The target is a DUF47 family protein from a Candidatus Bathyarchaeota archaeon, and the sequence used here may be just one domain of it. The binding site is almost entirely helical, with both greasy and charged side chains. The binder is a 63-residue miniprotein. All structures and outcomes here are computed, with no measured affinities behind them.

Target sequence: MILPSLPKMLQDATGGGYAEYFKKIGEILMNIGMIVEGLGSSQAKSISLLISKHNSLIGDIVKSIASVSIEEASRLVVLAGLFLNLKRAIEALDAISFLFEGGEEPVESQRKNVKEASEILLKAFGNLEAGRERELDEVLSKFKLLKMTLGGVDRIRSNTLAILIYKMAYNGYCAARVARGLV

Starting binder: MLSKEEVKEILIEYDPSLAELFKNKRKQKIFEVFFEEFDESGDDFLDSEEVNDLLIQVYHLFK

Predicted structure:
Amino acid sequence: MILPSLPKMLQDATGGGYAEYFKKIGEILMNIGMIVEGLGSSQAKSISLLISKHNSLIGDIVKSIASVSIEEASRLVVLAGLFLNLKRAIEALDAISFLFEGGEEPVESQRKNVKEASEILLKAFGNLEAGRERELDEVLSKFKLLKMTLGGVDRIRSNTLAILIYKMAYNGYCAARVARGLV
Amino acid sequence: MLSKEEVKEILIEYDPSLAELFKNKRKQKIFEVFFEEFDESGDDFLDSEEVNDLLIQVYHLFK
Repeated sequence: MILPSLPKMLQDATGGGYAEYFKKIGEILMNIGMIVEGLGSSQAKSISLLISKHNSLIGDIVKSIASVSIEEASRLVVLAGLFLNLKRAIEALDAISFLFEGGEEPVESQRKNVKEASEILLKAFGNLEAGRERELDEVLSKFKLLKMTLGGVDRIRSNTLAILIYKMAYNGYCAARVARGLV
Repeated sequence: MLSKEEVKEILIEYDPSLAELFKNKRKQKIFEVFFEEFDESGDDFLDSEEVNDLLIQVYHLFK
């Protein structure tokens, strides 16, 4: 199943209300970008608010599953799964933010790698609604490159920050795979 | 194989100072991020090698 039709699948299940979910994703993605740019600063962080807002969104989707037809419910389950990938990425970002709240600023290579992970997320989730194959294929390629930059699986598992960067980007990769039909 | 709660108990037995980590909701959530990463099977259980790897990351993160 190719998720380029995800907006179409969801329109029948929600009566056209699915667009509100994608607007909320867009707001979350913008906030992720701002948090990444501010790593190591003393700026007030709102990651806990982001997580709470996103949990509420997932809860609304899950609640809707119980009130629709079985066919419609299967479409909402796919959407809920994609939003759980985004939740896991936000939680990884929270852990990254925690690492730098002790007053240590990220060095240039660390900033670059966190930023690349966030760009993977932004492109993956920002293109789910449109289902643009080329942009989603680019996500897959960018994730493979980032994984190599971090030193591959064995090196990643021995480095705390690399684990978190990998986990953040991996959830974008997973979402892009689902959207591309590459399960 | 050890459940998430059993892993917490073992970590606290190994280093009692880690008990404070699990009383802080944010730190608890961060611990869960790493627990999930080392749970290769996805069944919410870790083997002893995975627990050891997790302990290393807990020290790097919270030390």

One part of the target's site places Ala95 and Phe98 among the acidic Glu91, Asp94 and Glu101. Another sets Thr160, Ile163 and Leu164 between the basic Arg157 and Lys167. The binder meets them mainly with its third and fourth helices. Each mutant makes one swap in the running best, which at first is the starting binder.

## Mutant 1: F34M

F34M ranks lower than the starting binder and is dropped. The binder's Phe34, in helix 3, packs against the target's Thr160, Ile163 and Leu164. With methionine, no reliable bound arrangement emerges, so there are no new contacts to compare. Both residues are hydrophobic, which suggests that the shape of the flat, rigid ring matters too.

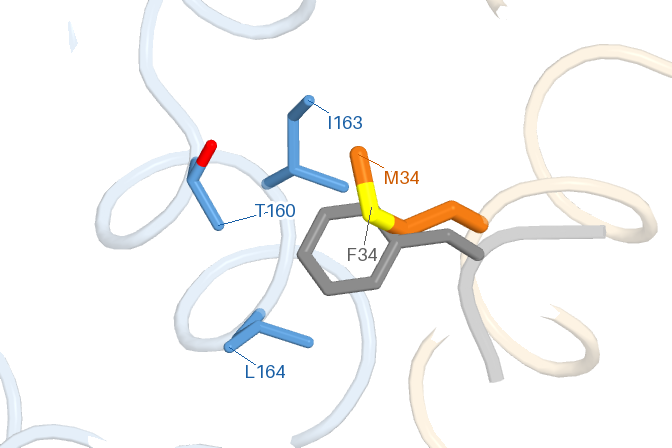
F34M beside the target's Thr160, Ile163 and Leu164, with the old side chain in gray, the new one in orange and target residues in blue. Throughout, dashed lines are the polar contacts of just the one model drawn; the discussion ignores those that don't recur across predictions.

## Mutant 2: K29R

With K29R the modelled interaction gets stronger, and the mutant becomes the running best. Lys29, in binder helix 3, lies against the target's Glu91 and forms a salt bridge with it. Arginine keeps the packing, moves the salt bridge to Asp94 and reaches the target's Ile51. Elsewhere, binder Arg26 picks up target Ala44, and binder Glu36 pairs with target Arg88. Arginine's longer reach and broad charged tip probably suit this acidic patch better.

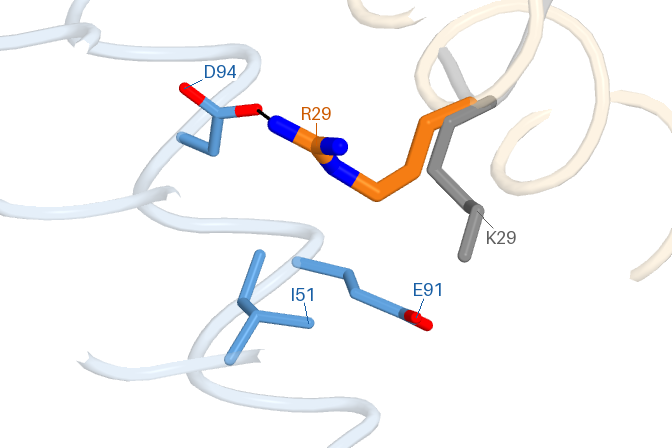
K29R with the target's Ile51, Glu91 and Asp94.

## Mutant 3: H60R

H60R ranks lower, leaving the running best unchanged. His60, in binder helix 4, hydrogen-bonds to the target's Thr160, whereas arginine bonds to the backbone of Ser158. Binder Leu61 gains a contact with target Leu99, but that does not compensate. The long side chain may simply overshoot Thr160.

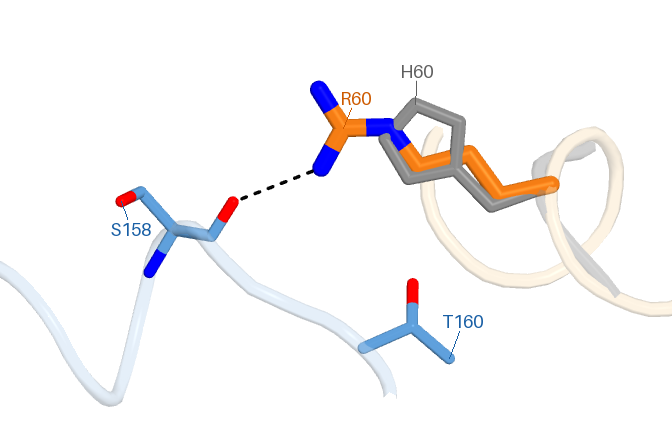
H60R with the target's Ser158 and Thr160.

## Mutant 4: Q57H

Q57H ranks higher and is carried forward. Gln57, in binder helix 4, hydrogen-bonds to the target's Thr160 and rests on Ile163. Histidine retains those interactions, adds a hydrogen bond to the backbone of Arg157, and packs along Ser158, Asn159 and Thr160. Nearby, binder Phe38 gains packing on Ile163, and His60 on Thr160. A compact ring with polar nitrogens seems well matched to a spot that offers both hydrogen-bond partners and a surface to lean on.

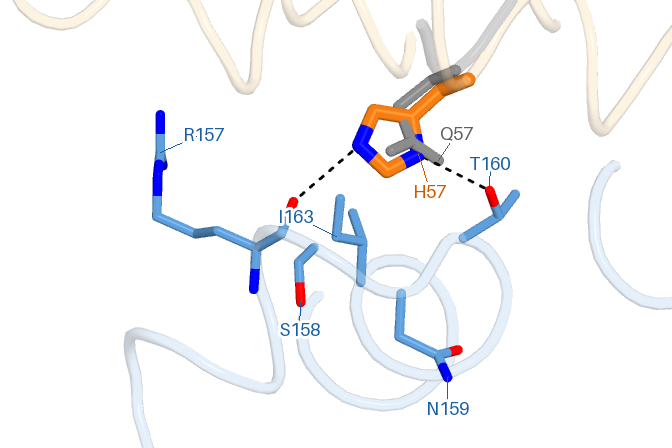
Q57H with the target's Arg157, Ser158, Asn159, Thr160 and Ile163.

## Mutant 5: I30L

The modelled interaction gets much weaker with I30L, which is set aside. Ile30, in binder helix 3, sits on the target's Ala95 and Phe98. Leucine touches these and Asp94 as well. However, binder Arg29 stops packing on target Glu91, and binder Leu61 shifts from target Thr160 to Phe98. Leucine branches one carbon farther from the backbone than isoleucine, and that difference may be enough to unsettle the surrounding fit.

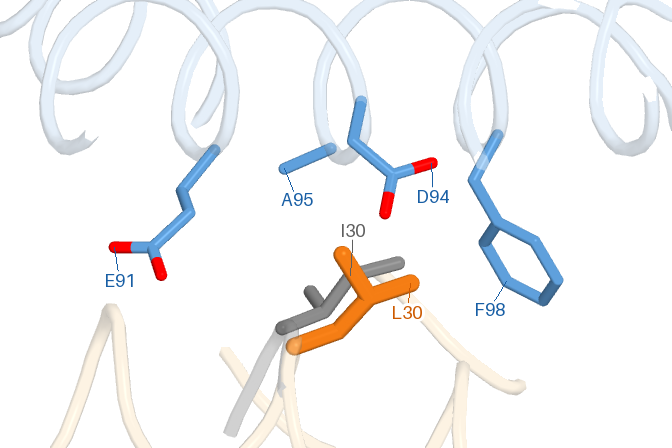
I30L with the target's Glu91, Asp94, Ala95 and Phe98.

## Mutant 6: H60R

Tried with His57 now in place, H60R again ranks lower and is not kept. The binder's His60 by this point both hydrogen-bonds to and packs on the target's Thr160. Arginine gives that up for the same bond to the Ser158 backbone as before. The repeat suggests that this bond is a poor substitute for staying close to Thr160.

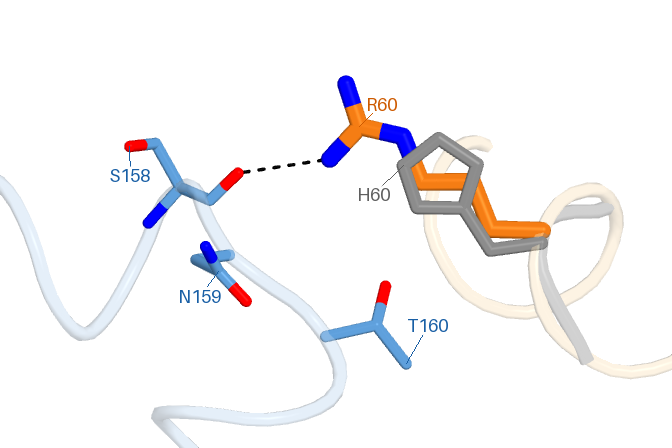
H60R with the target's Ser158, Asn159 and Thr160.

## Mutant 7: R29G

R29G weakens the modelled interaction, so the binder keeps Arg29. Glycine has no side chain with which to pack on the target's Ile51 and Glu91 or pair with Asp94. Binder Arg26 also loses target Ala44, although binder Glu37 gains a backbone hydrogen bond with target Arg157. The missing contacts are the likeliest cause, and glycine may also loosen the helix.

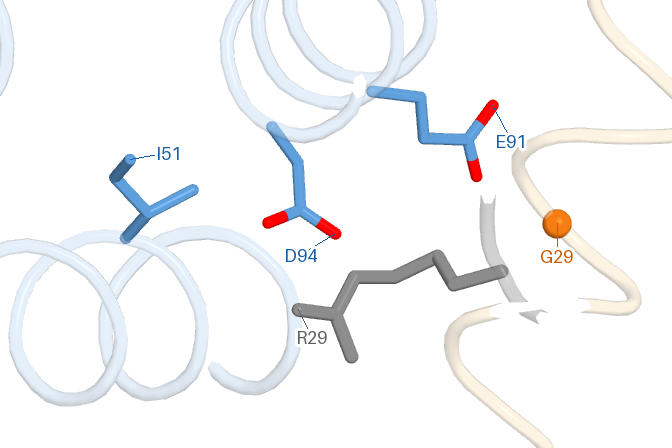
R29G with the target's Ile51, Glu91 and Asp94.

## Mutant 8: F38W

F38W ranks far below the running best and is discarded. Phe38, in binder helix 3, lies against the target's Arg157 and Ile163, and tryptophan has the same partners. The contacts therefore do not explain the drop. One possibility is that the larger ring system fits only with strain.

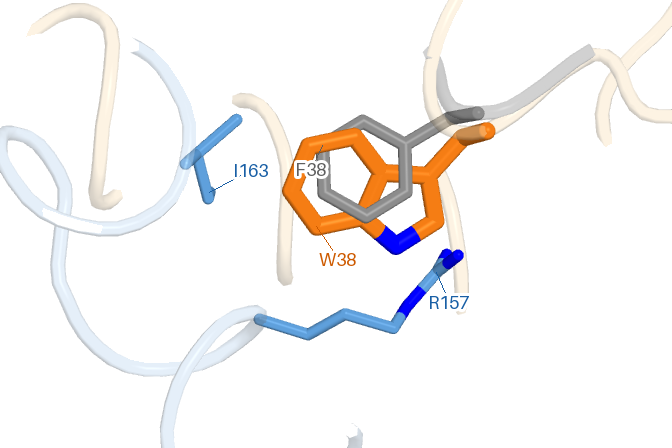
F38W with the target's Arg157 and Ile163.

## Mutant 9: F34W

For F34W the ranking is far lower, and the swap is abandoned. Where the binder's phenylalanine sits against the target's Thr160, Ile163 and Leu164, tryptophan leaves the complex without a dependable predicted structure. With flexible methionine and a bigger aromatic both faring worse, this spot appears to select closely for phenylalanine's size and shape.

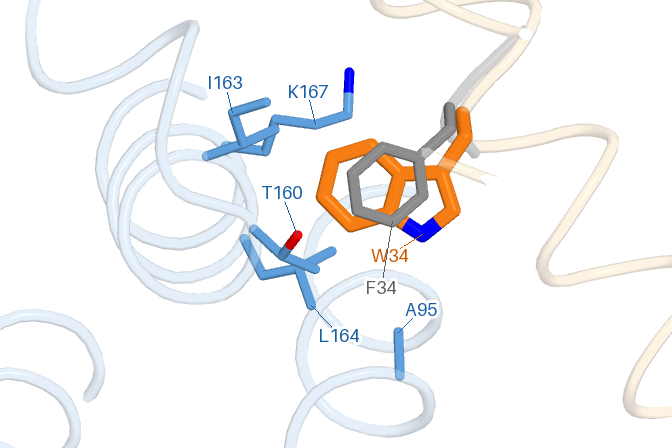
F34W, laid onto the earlier design's pose, with the target's Ala95, Thr160, Ile163, Leu164 and Lys167.

## Mutant 10: V33I

V33I strengthens the modelled interaction and gives a new running best. Valine and isoleucine at this position in binder helix 3 both pack on the target's Glu91 and Lys167. Elsewhere, binder Glu37 gains a backbone hydrogen bond with target Arg157, while binder Arg29 lets go of target Ile51. Glutamate and lysine have hydrocarbon stems beneath their charges, and isoleucine's extra carbon plausibly covers them more fully.

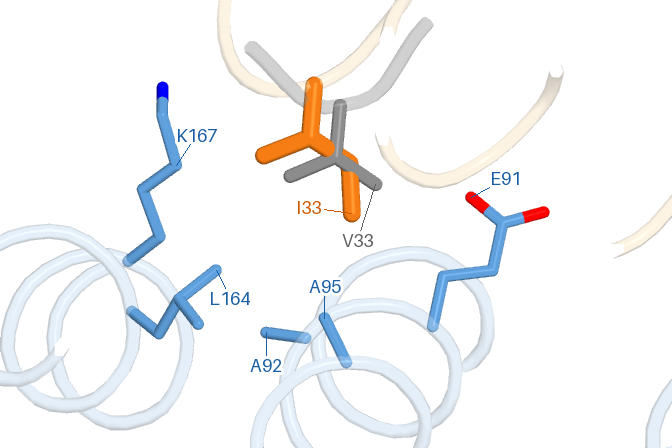
V33I with the target's Glu91, Ala92, Ala95, Leu164 and Lys167.

## Mutant 11: Q28N

Q28N ranks about level with the running best, so Gln28 stays. Although this position lies in binder helix 3, neither glutamine nor the shorter asparagine makes lasting contact with the target. The swap presumably has little at the interface to disturb.

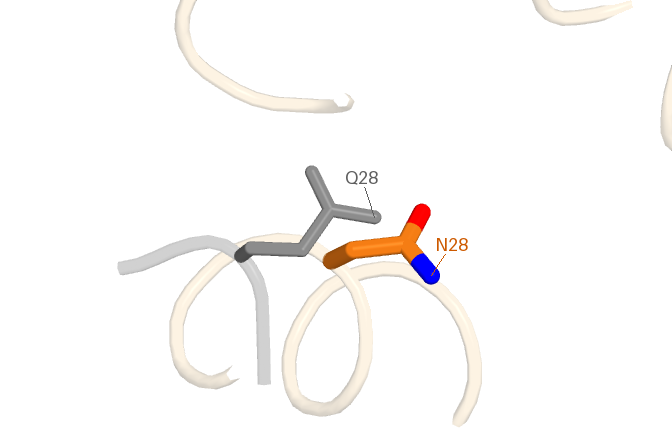
Q28N, with no target residue close enough to be drawn.

## Mutant 12: E36D

The modelled interaction is essentially unchanged by E36D, which is not adopted. The earlier salt bridge between Glu36, in binder helix 3, and the target's Arg88 does not hold steadily in the current running best. Aspartate finds no stable partner either. A pairing that comes and goes in this way probably contributes little.

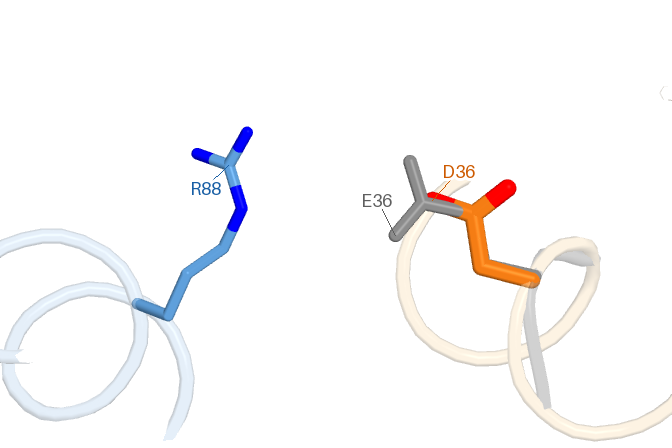
E36D with the target's Arg88.

## Mutant 13: I33T

I33T ranks much lower, and the binder retains Ile33. Isoleucine spans the target's Glu91 and Lys167, but threonine reaches only Lys167. Binder Arg29 trades its packing on Glu91 for Ile51, and binder Glu37 loses both its backbone hydrogen bond with target Arg157 and its packing on Lys167. Threonine is much like valine in shape but carries a hydroxyl. The order of isoleucine, valine, then threonine suggests a need for nonpolar bulk here, despite the charged neighbours.

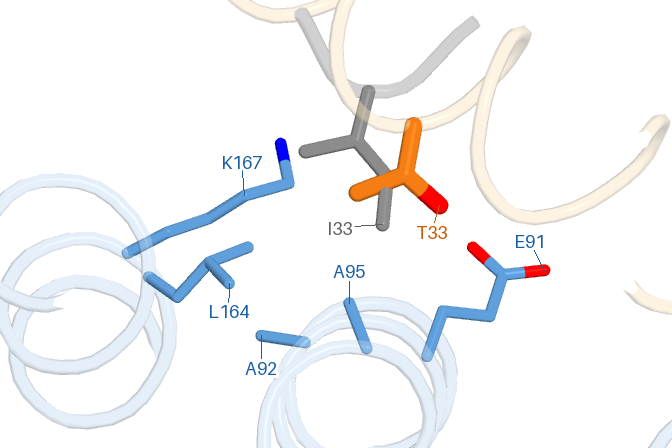
I33T with the target's Glu91, Ala92, Ala95, Leu164 and Lys167.

## Mutant 14: H60T

H60T leaves the ranking about where it is, and the binder keeps His60. Threonine loses histidine's hydrogen bond to the target's Thr160 but still packs against that residue. The bond itself thus looks dispensable. What seems to separate both residues from arginine is a compact side chain that stays in touch with Thr160.

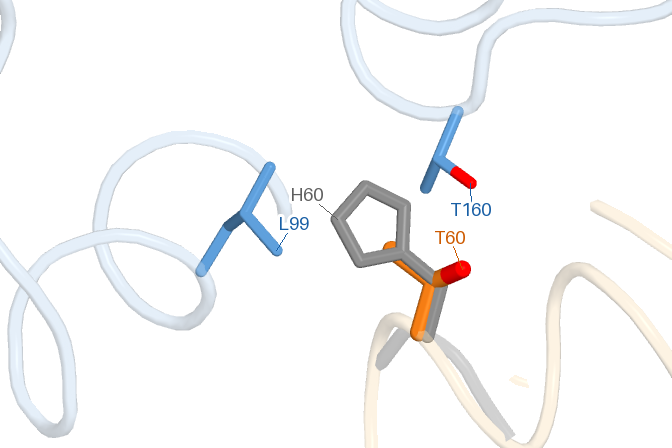
H60T with the target's Leu99 and Thr160.

## Mutant 15: R26Y

R26Y makes the modelled interaction far weaker and goes no further. Arg26, in binder helix 3, packs on the target's Ala44, Asp94 and Phe98 and forms salt bridges with Asp94 and Glu101. The tyrosine mutant cannot be placed on the target with confidence. A neutral ring cannot supply those charge pairs, which is a likely reason, though its stiffer shape may also interfere.

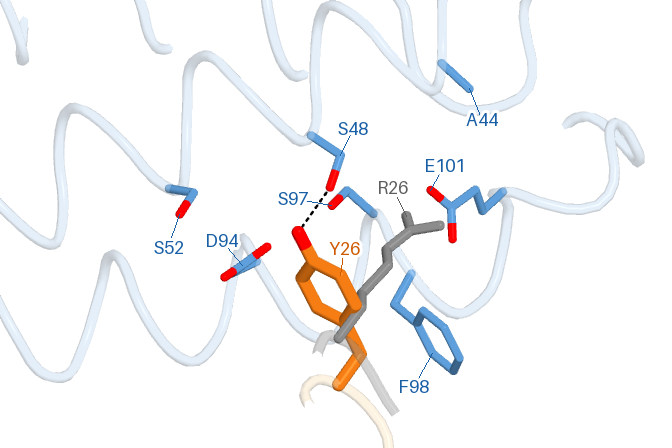
R26Y with target residues including Ala44, Asp94, Phe98 and Glu101.

## Mutant 16: E37F

E37F ranks higher and takes over as the running best. Glu37, in binder helix 3, forms salt bridges with the target's Arg157 and Lys167, has a backbone hydrogen bond with Arg157, and packs on Ile163 and Lys167. Phenylalanine gives up the polar links and packs across Arg157, Ile163, Tyr166 and Lys167. Meanwhile, binder Asp53 forms a new salt bridge with Arg157. Salt bridges must compete with water, so covering this surface with a ring may be worth more, especially when another acid can attend to the arginine.

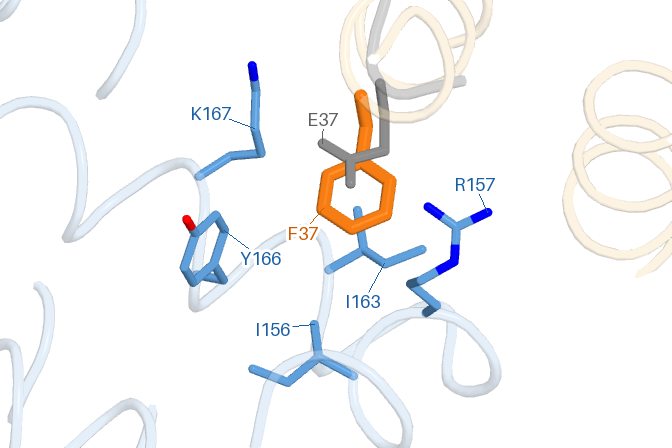
E37F with the target's Ile156, Arg157, Ile163, Tyr166 and Lys167.

## Mutant 17: L11T

L11T makes no appreciable difference to the ranking and is left out. Position 11 lies in binder helix 1, where neither leucine nor threonine holds any contact with the target. Distance from the interface probably explains the indifference.

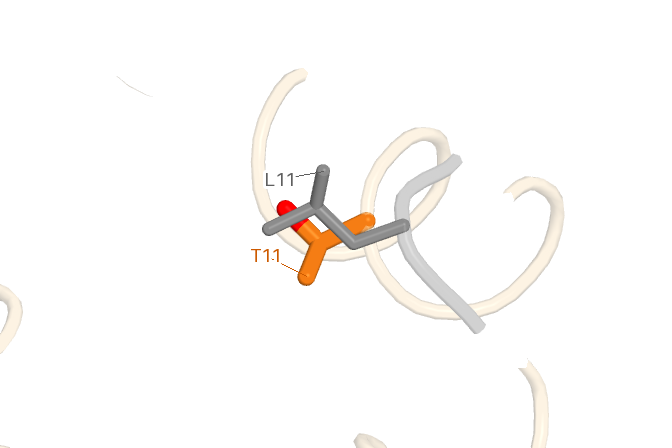
L11T, with no target residue near enough to be drawn.

## What the target wants

The best design overall carries K29R+V33I+E37F+Q57H. It ranks far higher than the starting binder, and its interface is predicted with confidence.

Final binder: MLSKEEVKEILIEYDPSLAELFKNKRKQRIFEIFFEFFDESGDDFLDSEEVNDLLIHVYHLFK

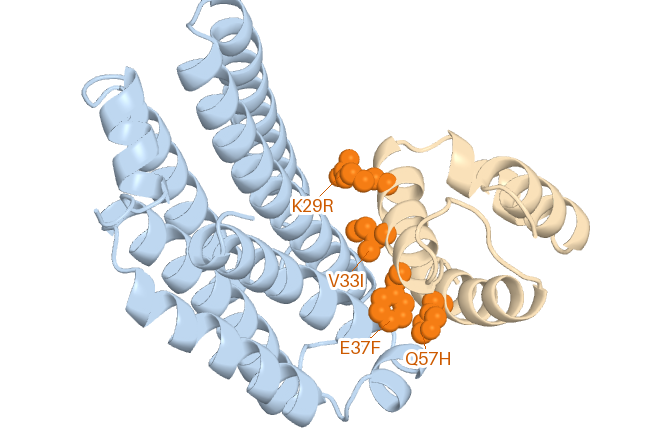
The whole final complex, with the target in pale blue, the binder in pale orange and the side chains that differ from the start as orange spheres.

The predictions favor a closely fitted nonpolar face on binder helix 3. It has Ile30 on the target's Ala95 and Phe98, Ile33 between Glu91 and Lys167, Phe34 on Thr160, Ile163 and Leu164, and Phe38 on Arg157 and Ile163. At binder position 37 they prefer an aromatic ring reaching target Tyr166 to an acid, even beside positive charges.

At the target's acidic patch, they favor arginine at binder positions 26 and 29, both pairing with Asp94 and Arg26 also with Glu101. Around the target's Thr160, they favor histidine at binder position 57, for combined packing and hydrogen bonding, and a compact histidine or threonine at 60. Binder positions 11, 28 and 36 tolerate the swaps tried.

The changes to avoid, by these predictions, are tryptophan at binder position 34 or 38, methionine at 34, leucine at 30, polar threonine at 33, arginine at 60, and loss of the basic side chain at 26 or 29. On the nonpolar face, exact shape appears to matter as much as hydrophobicity.